A proline sits in a loop of the cupin 2 conserved barrel from Rubrobacter xylanophilus, presenting a small, rigid, nonpolar ring. Around it lie a histidine, a phenylalanine and a second loop carrying aspartate, arginine and tyrosine. An 87-residue helical minibinder faced this site with its second and third helices.

Target sequence: MNRSERQMVENAQVVKADSRPIKHLPGRTLRWLVDRSVGTTATAVLENLLPPDGFVPSHYHGVEEILVCIEGQGEFQVDGRTHKFSEDDIIIVPPRRMHGFRNVGDKHMRVLAIFSSADPDVTWQDSRYAANLWRSDSTLHGS

Starting binder: MEGLTEEEKKKIAEEVIELLQKFLKELQKELEEAKKKGGSAENLKKIKMLEDKIEILKMLIYYAQKLYEKKNYNLVISLQQGAKDLQ

Here is the predicted structure of the unmutated complex.
């Protein structure tokens, strides 16, 4: 690790959400608002934007995840059960707990995902889902 | 999509699926040509990149077909941008 990588910011850092690239996945778009690529060491924040009928398929992570519904109306699935997941609701998802959610409203649903890792993993229940597209990486961009 | 009938959306969704399938064939051809060029480090990296793009595009096509079957034409159409990002 070189010196620039060890010199973490001692002061607050501003990251503008509209500077973050948008990824287009089945059922929604997502943006990594902050993660290791912009200097976090312990956490990451992901924004999911689900159009009507949008979805995040069943999956799990190796770390704790907190889901915050910023706007919209949805349903959250875990352990074969369905829960309401709407504006101002917060869900704590333990590590390795299979879950998913979907937009059941007629407007866009916006959900923040907060991870206890700066570079979280994902495992999709459906193995046909390409796992590497979700992660914050640049392998497909030839960098 | 405002102002479009369901039949118009259906036709656009069908066109998107056809474009995705055409792009997959192009990538597969490109991969086969790269495999003929041998094992330089640069070429092996290109092969891996093409294999990754093909895996993603197959996923996009699979979900596009599933969404089309459910008549979620707007969600099919949105996948075109995901494929453009692979170019």
């Amino acid at each position: 690790m070189n010196r620039s990588e060890r010199q973490m910011v001692e002061n607050a850092q501003v990251v503008k959400a509209d500077s973050r690239p948008i990824k287009h996945l089945p059922g929604r778009t997502l943006r990594w608002l902050v993660d290791r690529s912009v200097g976090t060491t312990a956490t990451a924040v992901l924004e999911n934007l689900l159009p009507p009928d949008g979805f995040v398929p069943s999956h799990y992570h190796g770390v704790e995840e907190i889901l915050v519904c910023i706007e919209g109306q949805g349903e959250f699935q875990v352990d074969g059960r369905t829960h309401k997941f709407s504006e101002d609701d917060i869900i704590i998802v333990p590590p390795r707990r299979m879950h998913g959610f979907r937009n059941v409203g007629d407007k866009h649903m916006r959900v923040l995902a907060i991870f206890s890792s700066a570079d979280p993993d994902v495992t999709w229940q459906d193995s046909r889902y390409a796992a590497n597209l979700w992660r914050s990486d640049s392998t497909l961009h030839g960098s | 999509m405002e102002g479009l009938t369901e039949e118009e959306k259906k036709k656009i969704a069908e066109e998107v699926i056809e474009l995705l399938q055409k792009f997959l064939k192009e990538l597969q051809k490109e991969l086969e040509e790269a495999k003929k060029k041998g094992g330089s480090a640069e070429n092996l990296k290109k092969i891996k990149m093409l294999e990754d793009k093909i895996e993603i595009l197959k996923m996009l096509i699979y979900y596009a077909q599933k969404l089309y079957e459910k008549k979620n034409y707007n969600l099919v159409i949105s996948l075109q941008q995901g494929a453009k990002d692979l170019q």

Every structure and binding effect here was computed, and none was measured. Each mutant was built on the template, meaning the best design so far, and compared with it. Changed residues always belong to the binder, and the partners they touch belong to the target.

## Tyrosine 63 to isoleucine

The change p.Tyr63Ile replaced a helix 2 ring that lay against the target's Pro26, Phe55 and Tyr129 and hydrogen-bonded to Asp126. Scoring it suggested much poorer binding. The mutant could not be placed reliably on the target, plausibly because isoleucine has neither the broad ring nor the hydroxyl that served those partners.

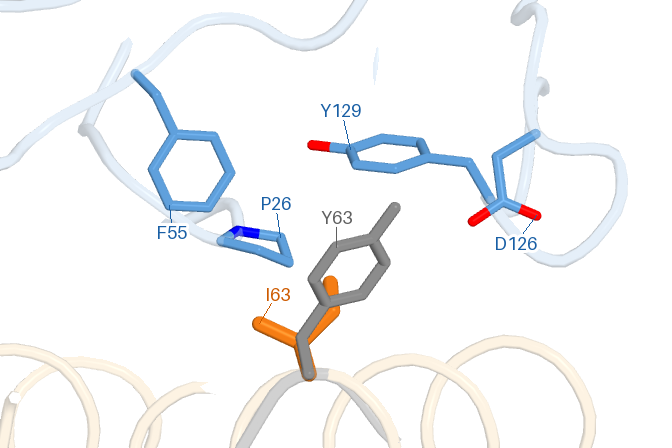
The p.Tyr63Ile mutant laid onto the template's pose near Pro26, Phe55, Asp126 and Tyr129, with the old side chain gray, the new one orange and target residues blue. Each close-up shows one of several predicted models, with close polar atoms joined by dashes; the text follows the consensus of the predictions, so the two can differ.

## Two valines in helix 2

In p.Lys53Val + p.Met59Val, the outgoing lysine had touched Leu140, and the methionine Pro26, Tyr129 and Ala130. The model's output was severely impaired binding, with no trustworthy pose. Valine is short and forms helices reluctantly, but neither change could be blamed individually.

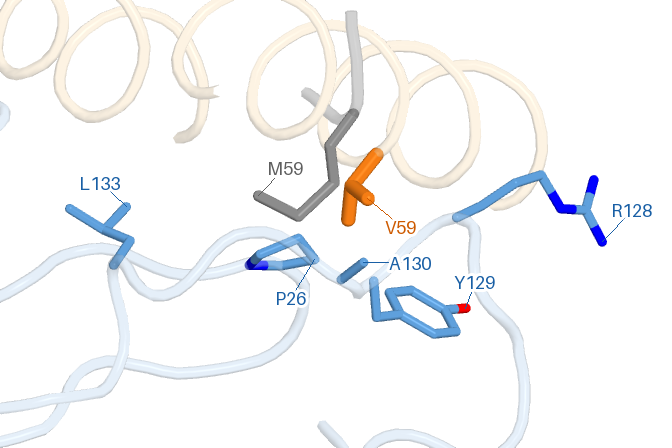
The p.Met59Val change with target Pro26, Arg128, Tyr129, Ala130 and Leu133.

## Positions 78 and 85

The pair p.Ser78Met + p.Asp85Glu lengthened two helix 3 side chains. Ser78 had only grazed His24, and Asp85 had brushed Ile22 and His24. The resulting complex was predicted to be tighter, and this mutant became the template.

Met78 reached Gly27 and Arg28, while Glu85 met Lys23 and His24, hydrogen-bonding to the histidine's side chain and backbone. The binder's Leu79 also picked up Leu25, though Tyr63 lost Phe55. Extra reach probably turned near misses into contacts, with the share of each change unknown.

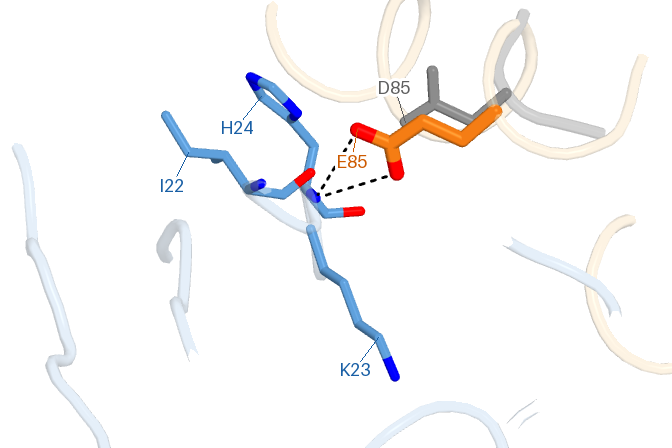
The p.Asp85Glu change with target Ile22, Lys23 and His24.

## Positions 53, 56 and 75

Next came p.Lys53Pro + p.Ile56Phe + p.Leu75Met. In helix 2, Lys53 had rested against Leu140, and Ile56 against Leu133 and Leu140. In helix 3, Leu75 had met Pro51, Asp53 and Phe55. Relative to the template, the modelled interaction was far weaker, and no dependable pose emerged. A proline inside a helix breaks its backbone hydrogen bonding, making it a natural suspect, though it was not tested alone.

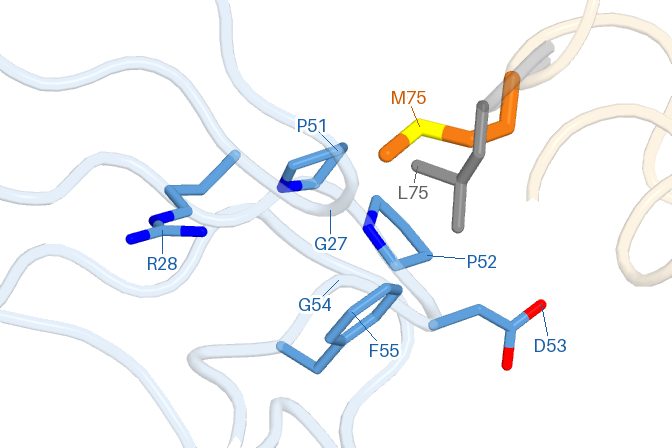
The p.Leu75Met change with target residues including Pro51, Asp53 and Phe55.

## Methionine 78 to threonine

With p.Met78Thr, the side chain lying across Gly27 and Arg28 became short and polar. Scoring suggested much poorer binding, and the complex's arrangement was uncertain. Threonine probably could not span the gap. Serine had been just as short in the starting design, so threonine's branching next to the backbone may have added to the cost.

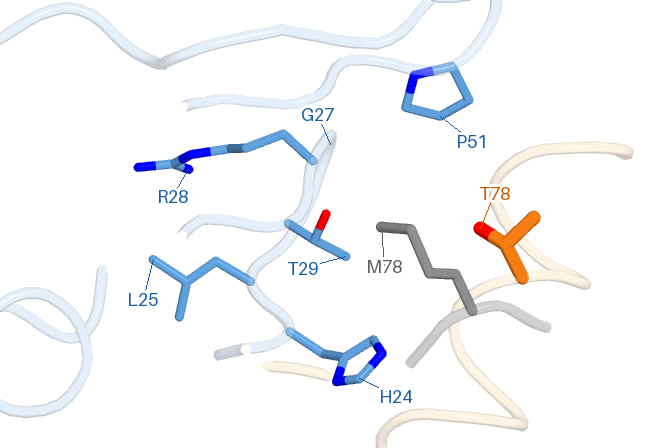
The p.Met78Thr change with target residues including His24, Gly27, Arg28 and Pro51.

## Leucine 79 to isoleucine

The change p.Leu79Ile moved one methyl group in a helix 3 residue that touched Leu25 and Pro26. The model returned severely impaired binding. Ile79 kept only Pro26. The binder's Tyr63 regained Phe55, but its Asp52, Leu75 and Met78 lost Leu140, Pro51 and Gly27, respectively. The earlier branch may have unsettled the fit of helix 3.

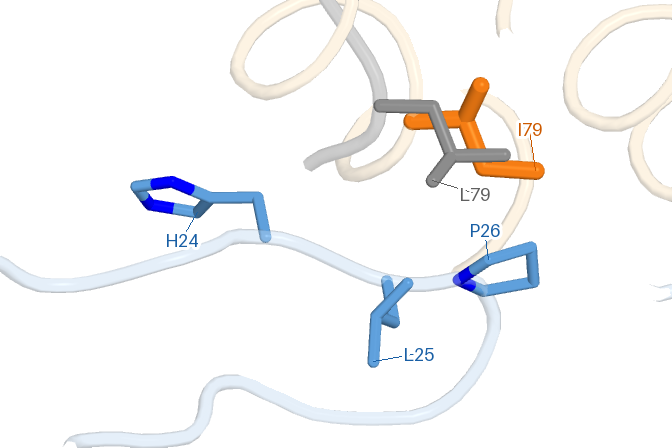
The p.Leu79Ile change with target His24, Leu25 and Pro26.

## Leucine 79 to alanine

In p.Leu79Ala, the same partner of Leu25 and Pro26 was trimmed to a methyl. This complex was likely looser than the template's. Ala79 made no lasting contact, and the same three contacts vanished elsewhere. The predicted penalty was milder than with isoleucine, suggesting that an ill-fitting shape cost more here than a gap.

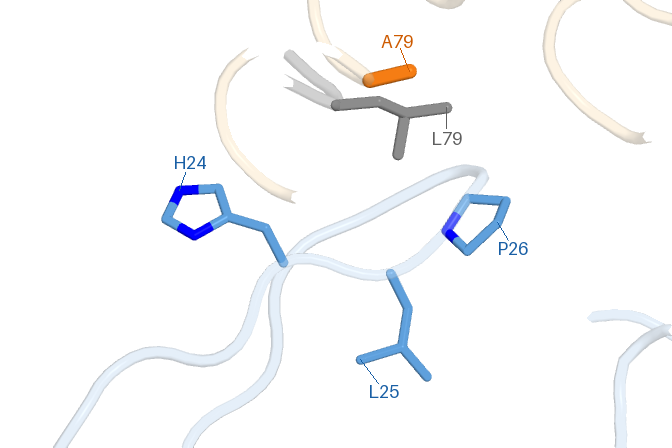
The p.Leu79Ala change with target His24, Leu25 and Pro26.

## One change in each helix

The set p.Val16Ile + p.Met59Ala + p.Met78Arg spanned the binder. Val16 had no regular partner, Met59 now touched Pro26, Arg128 and Tyr129, and Met78 covered Gly27 and Arg28. The predicted interaction was far weaker than the template's, without a reliable pose. An arginine beside the target's Arg28 could have brought charge repulsion, but the other changes may also have mattered.

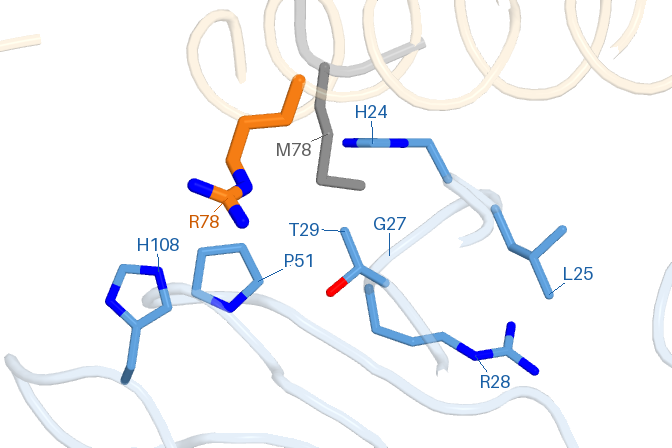
The p.Met78Arg change, with the mutant laid onto the template's pose, near target residues including Gly27, Arg28 and Pro51.

## Positions 59, 60 and 67

The trio p.Met59Ser + p.Leu60Tyr + p.Leu67Phe reworked helix 2. Met59 had touched Pro26, Arg128 and Tyr129, Leu60 had touched Pro26, and Leu67 had touched Phe55. Scoring suggested better binding, and all three were carried forward.

Ser59 sat against Ala130 and hydrogen-bonded to the backbone of Arg128 and Ala130. Tyr60 kept Pro26 and bonded to the His24 backbone, while Phe67 touched both Pro26 and Phe55. Elsewhere, the binder's Glu55 bonded to Asn132 and Tyr63 recovered Phe55, though Leu75 lost Pro51 and Leu79 lost Leu25. Aromatic faces suit proline rings, and hydroxyls suit exposed backbone, so any or all of the three could have contributed.

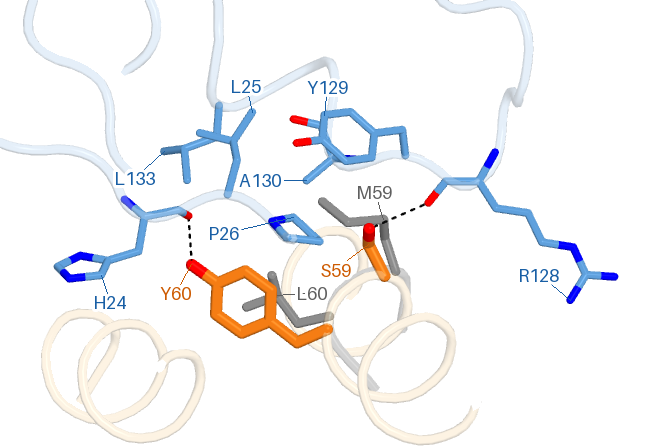
The p.Met59Ser + p.Leu60Tyr changes with target residues including His24, Pro26, Arg128 and Ala130.

## Isoleucine 56 to tryptophan

The change p.Ile56Trp enlarged a helix 2 residue nestled among Asn132, Leu133 and Leu140. The model's output was impaired binding. Trp56 retained only Leu133, although the binder's Tyr62 gained a hydrogen bond to Arg128. The indole was probably too bulky to settle between the leucines.

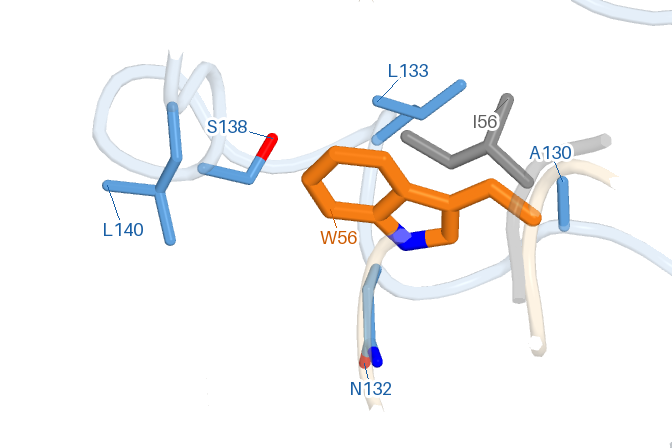
The p.Ile56Trp change with target residues including Asn132, Leu133 and Leu140.

## Positions 49 and 60

In p.Met49His + p.Tyr60Thr, the methionine had only skimmed His141 and Ser143, whereas the tyrosine had covered Pro26 and bonded to the His24 backbone. The complex was predicted to be far looser, and its pose was unresolved. Threonine's hydroxyl has much less reach than tyrosine's, which makes position 60 the likelier cause, though the changes were not separated.

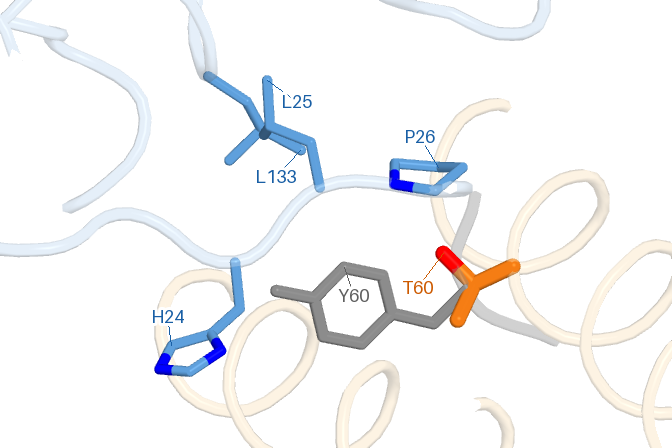
The p.Tyr60Thr change with target His24, Leu25, Pro26 and Leu133.

## Asparagine 72 to leucine

The change p.Asn72Leu fell in the loop between helices 2 and 3, where the asparagine touched Asp53. Relative to the template, it made the modelled interaction stronger, and it was kept. Leu72 still touched Asp53, and the binder's Asn74 gained a hydrogen bond to the Pro52 backbone. Leucine is no obvious partner for aspartate, so it may have acted by adjusting the loop; the contacts left the reason unclear.

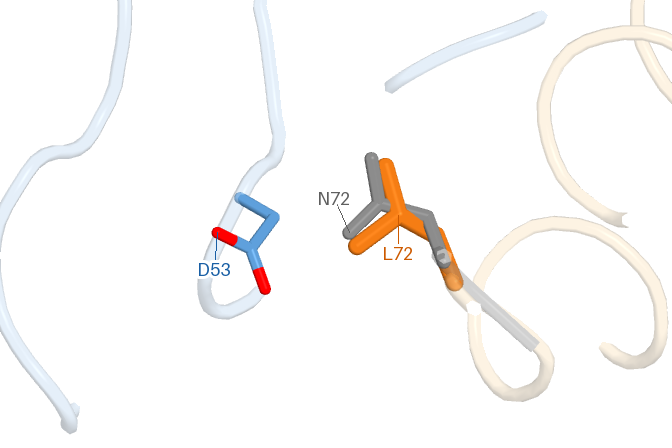
The p.Asn72Leu change with target Asp53.

## Positions 53, 72 and 85

Then came p.Lys53Trp + p.Leu72Asn + p.Glu85Tyr. Lys53 had touched Leu140 and bonded to its backbone, and Leu72 had met Asp53. Glu85 had bonded to His24 and, through its own backbone, to His141. Scoring suggested much poorer binding.

Trp53 found no lasting partner, Asn72 only grazed Asp53, and Tyr85 just brushed Ile22 and His24. The Asn74 bond and Met78's contact with Gly27 also disappeared. Reverting position 72 presumably cost something, and neither ring replaced the hydrogen bonds of its flexible predecessor.

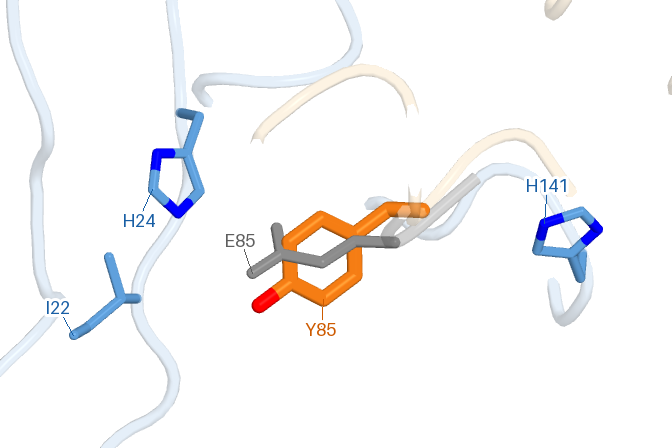
The p.Glu85Tyr change with target Ile22, His24 and His141.

## Positions 1, 59 and 82

In p.Met1Phe + p.Ser59Phe + p.Gly82Ala, Met1 had been free of the target, Ser59 had bonded to the backbone of Arg128 and Ala130, and Gly82 had faintly touched His24. The model indicated impaired binding.

Phe1 stayed free, Phe59 leaned on Arg128 and Tyr129, and Ala82 met His24. Glu85 gained packing and a backbone bond with His24, but Tyr60 lost its own bond there, and Met78 lost Gly27. The new packing perhaps failed to repay the hydrogen bonds lost at 59 and 60.

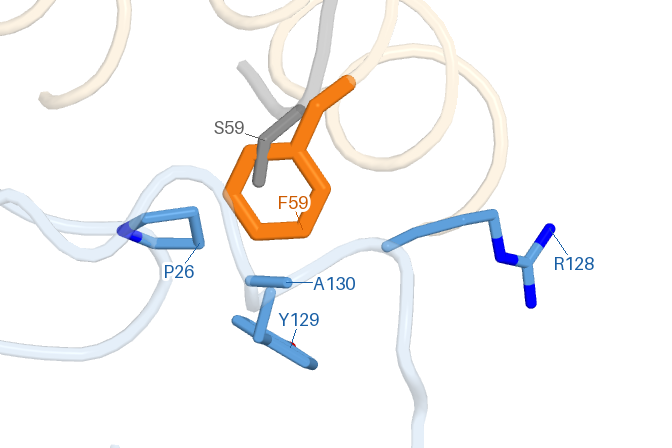
The p.Ser59Phe change with target Pro26, Arg128, Tyr129 and Ala130.

## Leucine 86 to tryptophan

The change p.Leu86Trp altered a residue near the binder's C-terminus that rested against Leu140. The complex was likely far looser than the template's. Trp86 held no persistent contact, although Glu85 gained packing with His24. The large ring apparently could not use the space leucine had filled.

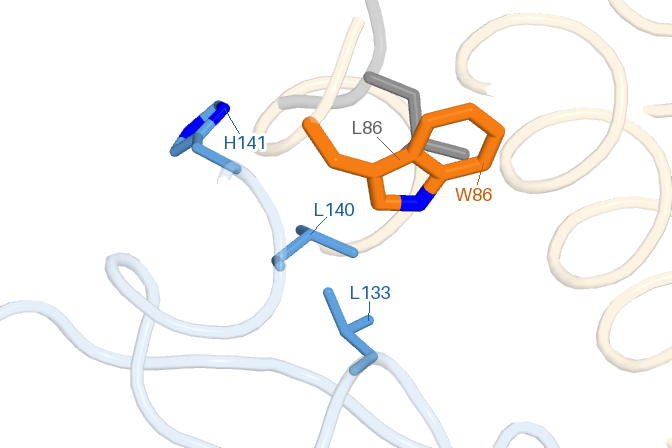
The p.Leu86Trp change with target Leu133, Leu140 and His141.

## Lysine 46 to threonine

With p.Lys46Thr, a helix 2 residue with no regular target partner lost its charge. The predicted interaction was neither appreciably stronger nor weaker, and the template stayed. Thr46 also remained clear of the target. The bond from Asn74 to Pro52 disappeared, hinting that it was not essential.

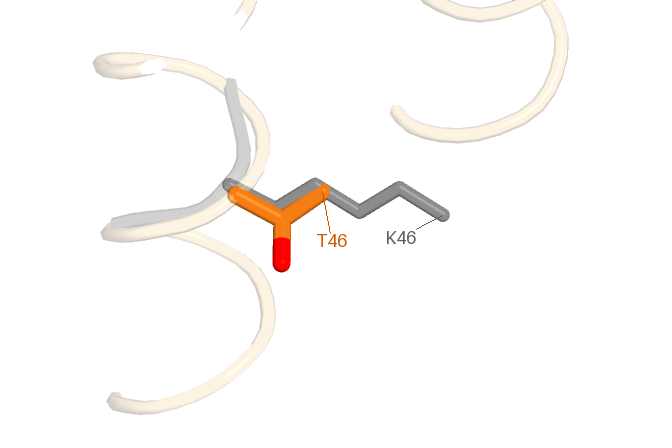
The p.Lys46Thr change, with no target residue close enough to draw.

## Tyrosine 63 to leucine

The change p.Tyr63Leu revisited the ring that touched Pro26, Phe55 and Tyr129 and bonded to Asp126. Scoring suggested much poorer binding. Leu63 kept Pro26 and Tyr129 but reached neither Phe55 nor Asp126. Glu85 gained a bond to the His24 backbone, while Ser59 lost both backbone bonds and its packing with Ala130. Together with the isoleucine result, this implied that a hydrophobic side chain alone was not enough.

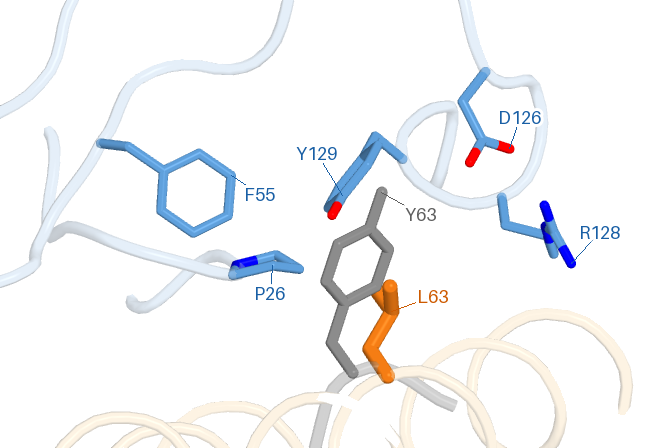
The p.Tyr63Leu change with target Pro26, Phe55, Asp126, Arg128 and Tyr129.

## The design and its target

The best design carried p.Met59Ser + p.Leu60Tyr + p.Leu67Phe + p.Asn72Leu + p.Ser78Met + p.Asp85Glu. It was predicted to bind far better than the start, with a confidently modelled interface.

Final binder: MEGLTEEEKKKIAEEVIELLQKFLKELQKELEEAKKKGGSAENLKKIKMLEDKIEILKSYIYYAQKFYEKKLYNLVIMLQQGAKELQ

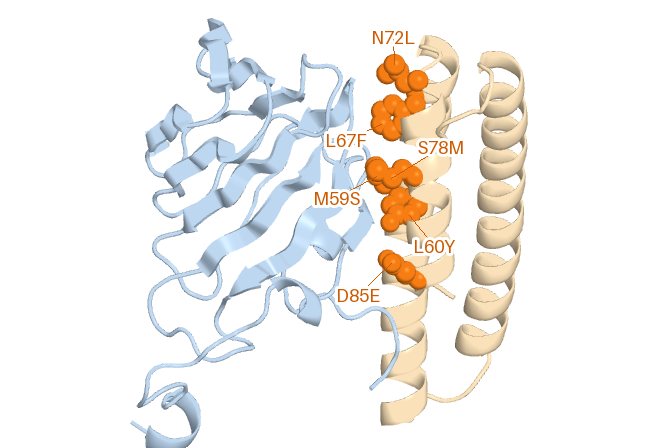
The whole final complex, with the target pale blue, the binder pale orange and side chains that differ from the start as orange spheres.

The predictions favored surrounding the target's Pro26 with the binder's Tyr60, Tyr63, Phe67 and Leu79. Single changes supported tyrosine at 63, whose hydroxyl reached Asp126, and leucine at 79. They also favored a long, nonpolar methionine at 78 over Gly27 and Arg28, leucine at 72, and the moderately sized Ile56 and Leu86 beside the target's Leu140.

Around that core, the predictions favored hydrogen-bonding side chains of suitable length: serine at 59 for the backbone of Arg128 and Ala130, tyrosine at 60 and glutamate at 85 for His24, and lysine at 53 for the Leu140 backbone. These preferences, like phenylalanine at 67, were less certain because they were tested only in combinations. The predictions argued against aliphatic replacements at 63, threonine at 78, isoleucine or alanine at 79, and tryptophan at 56 or 86.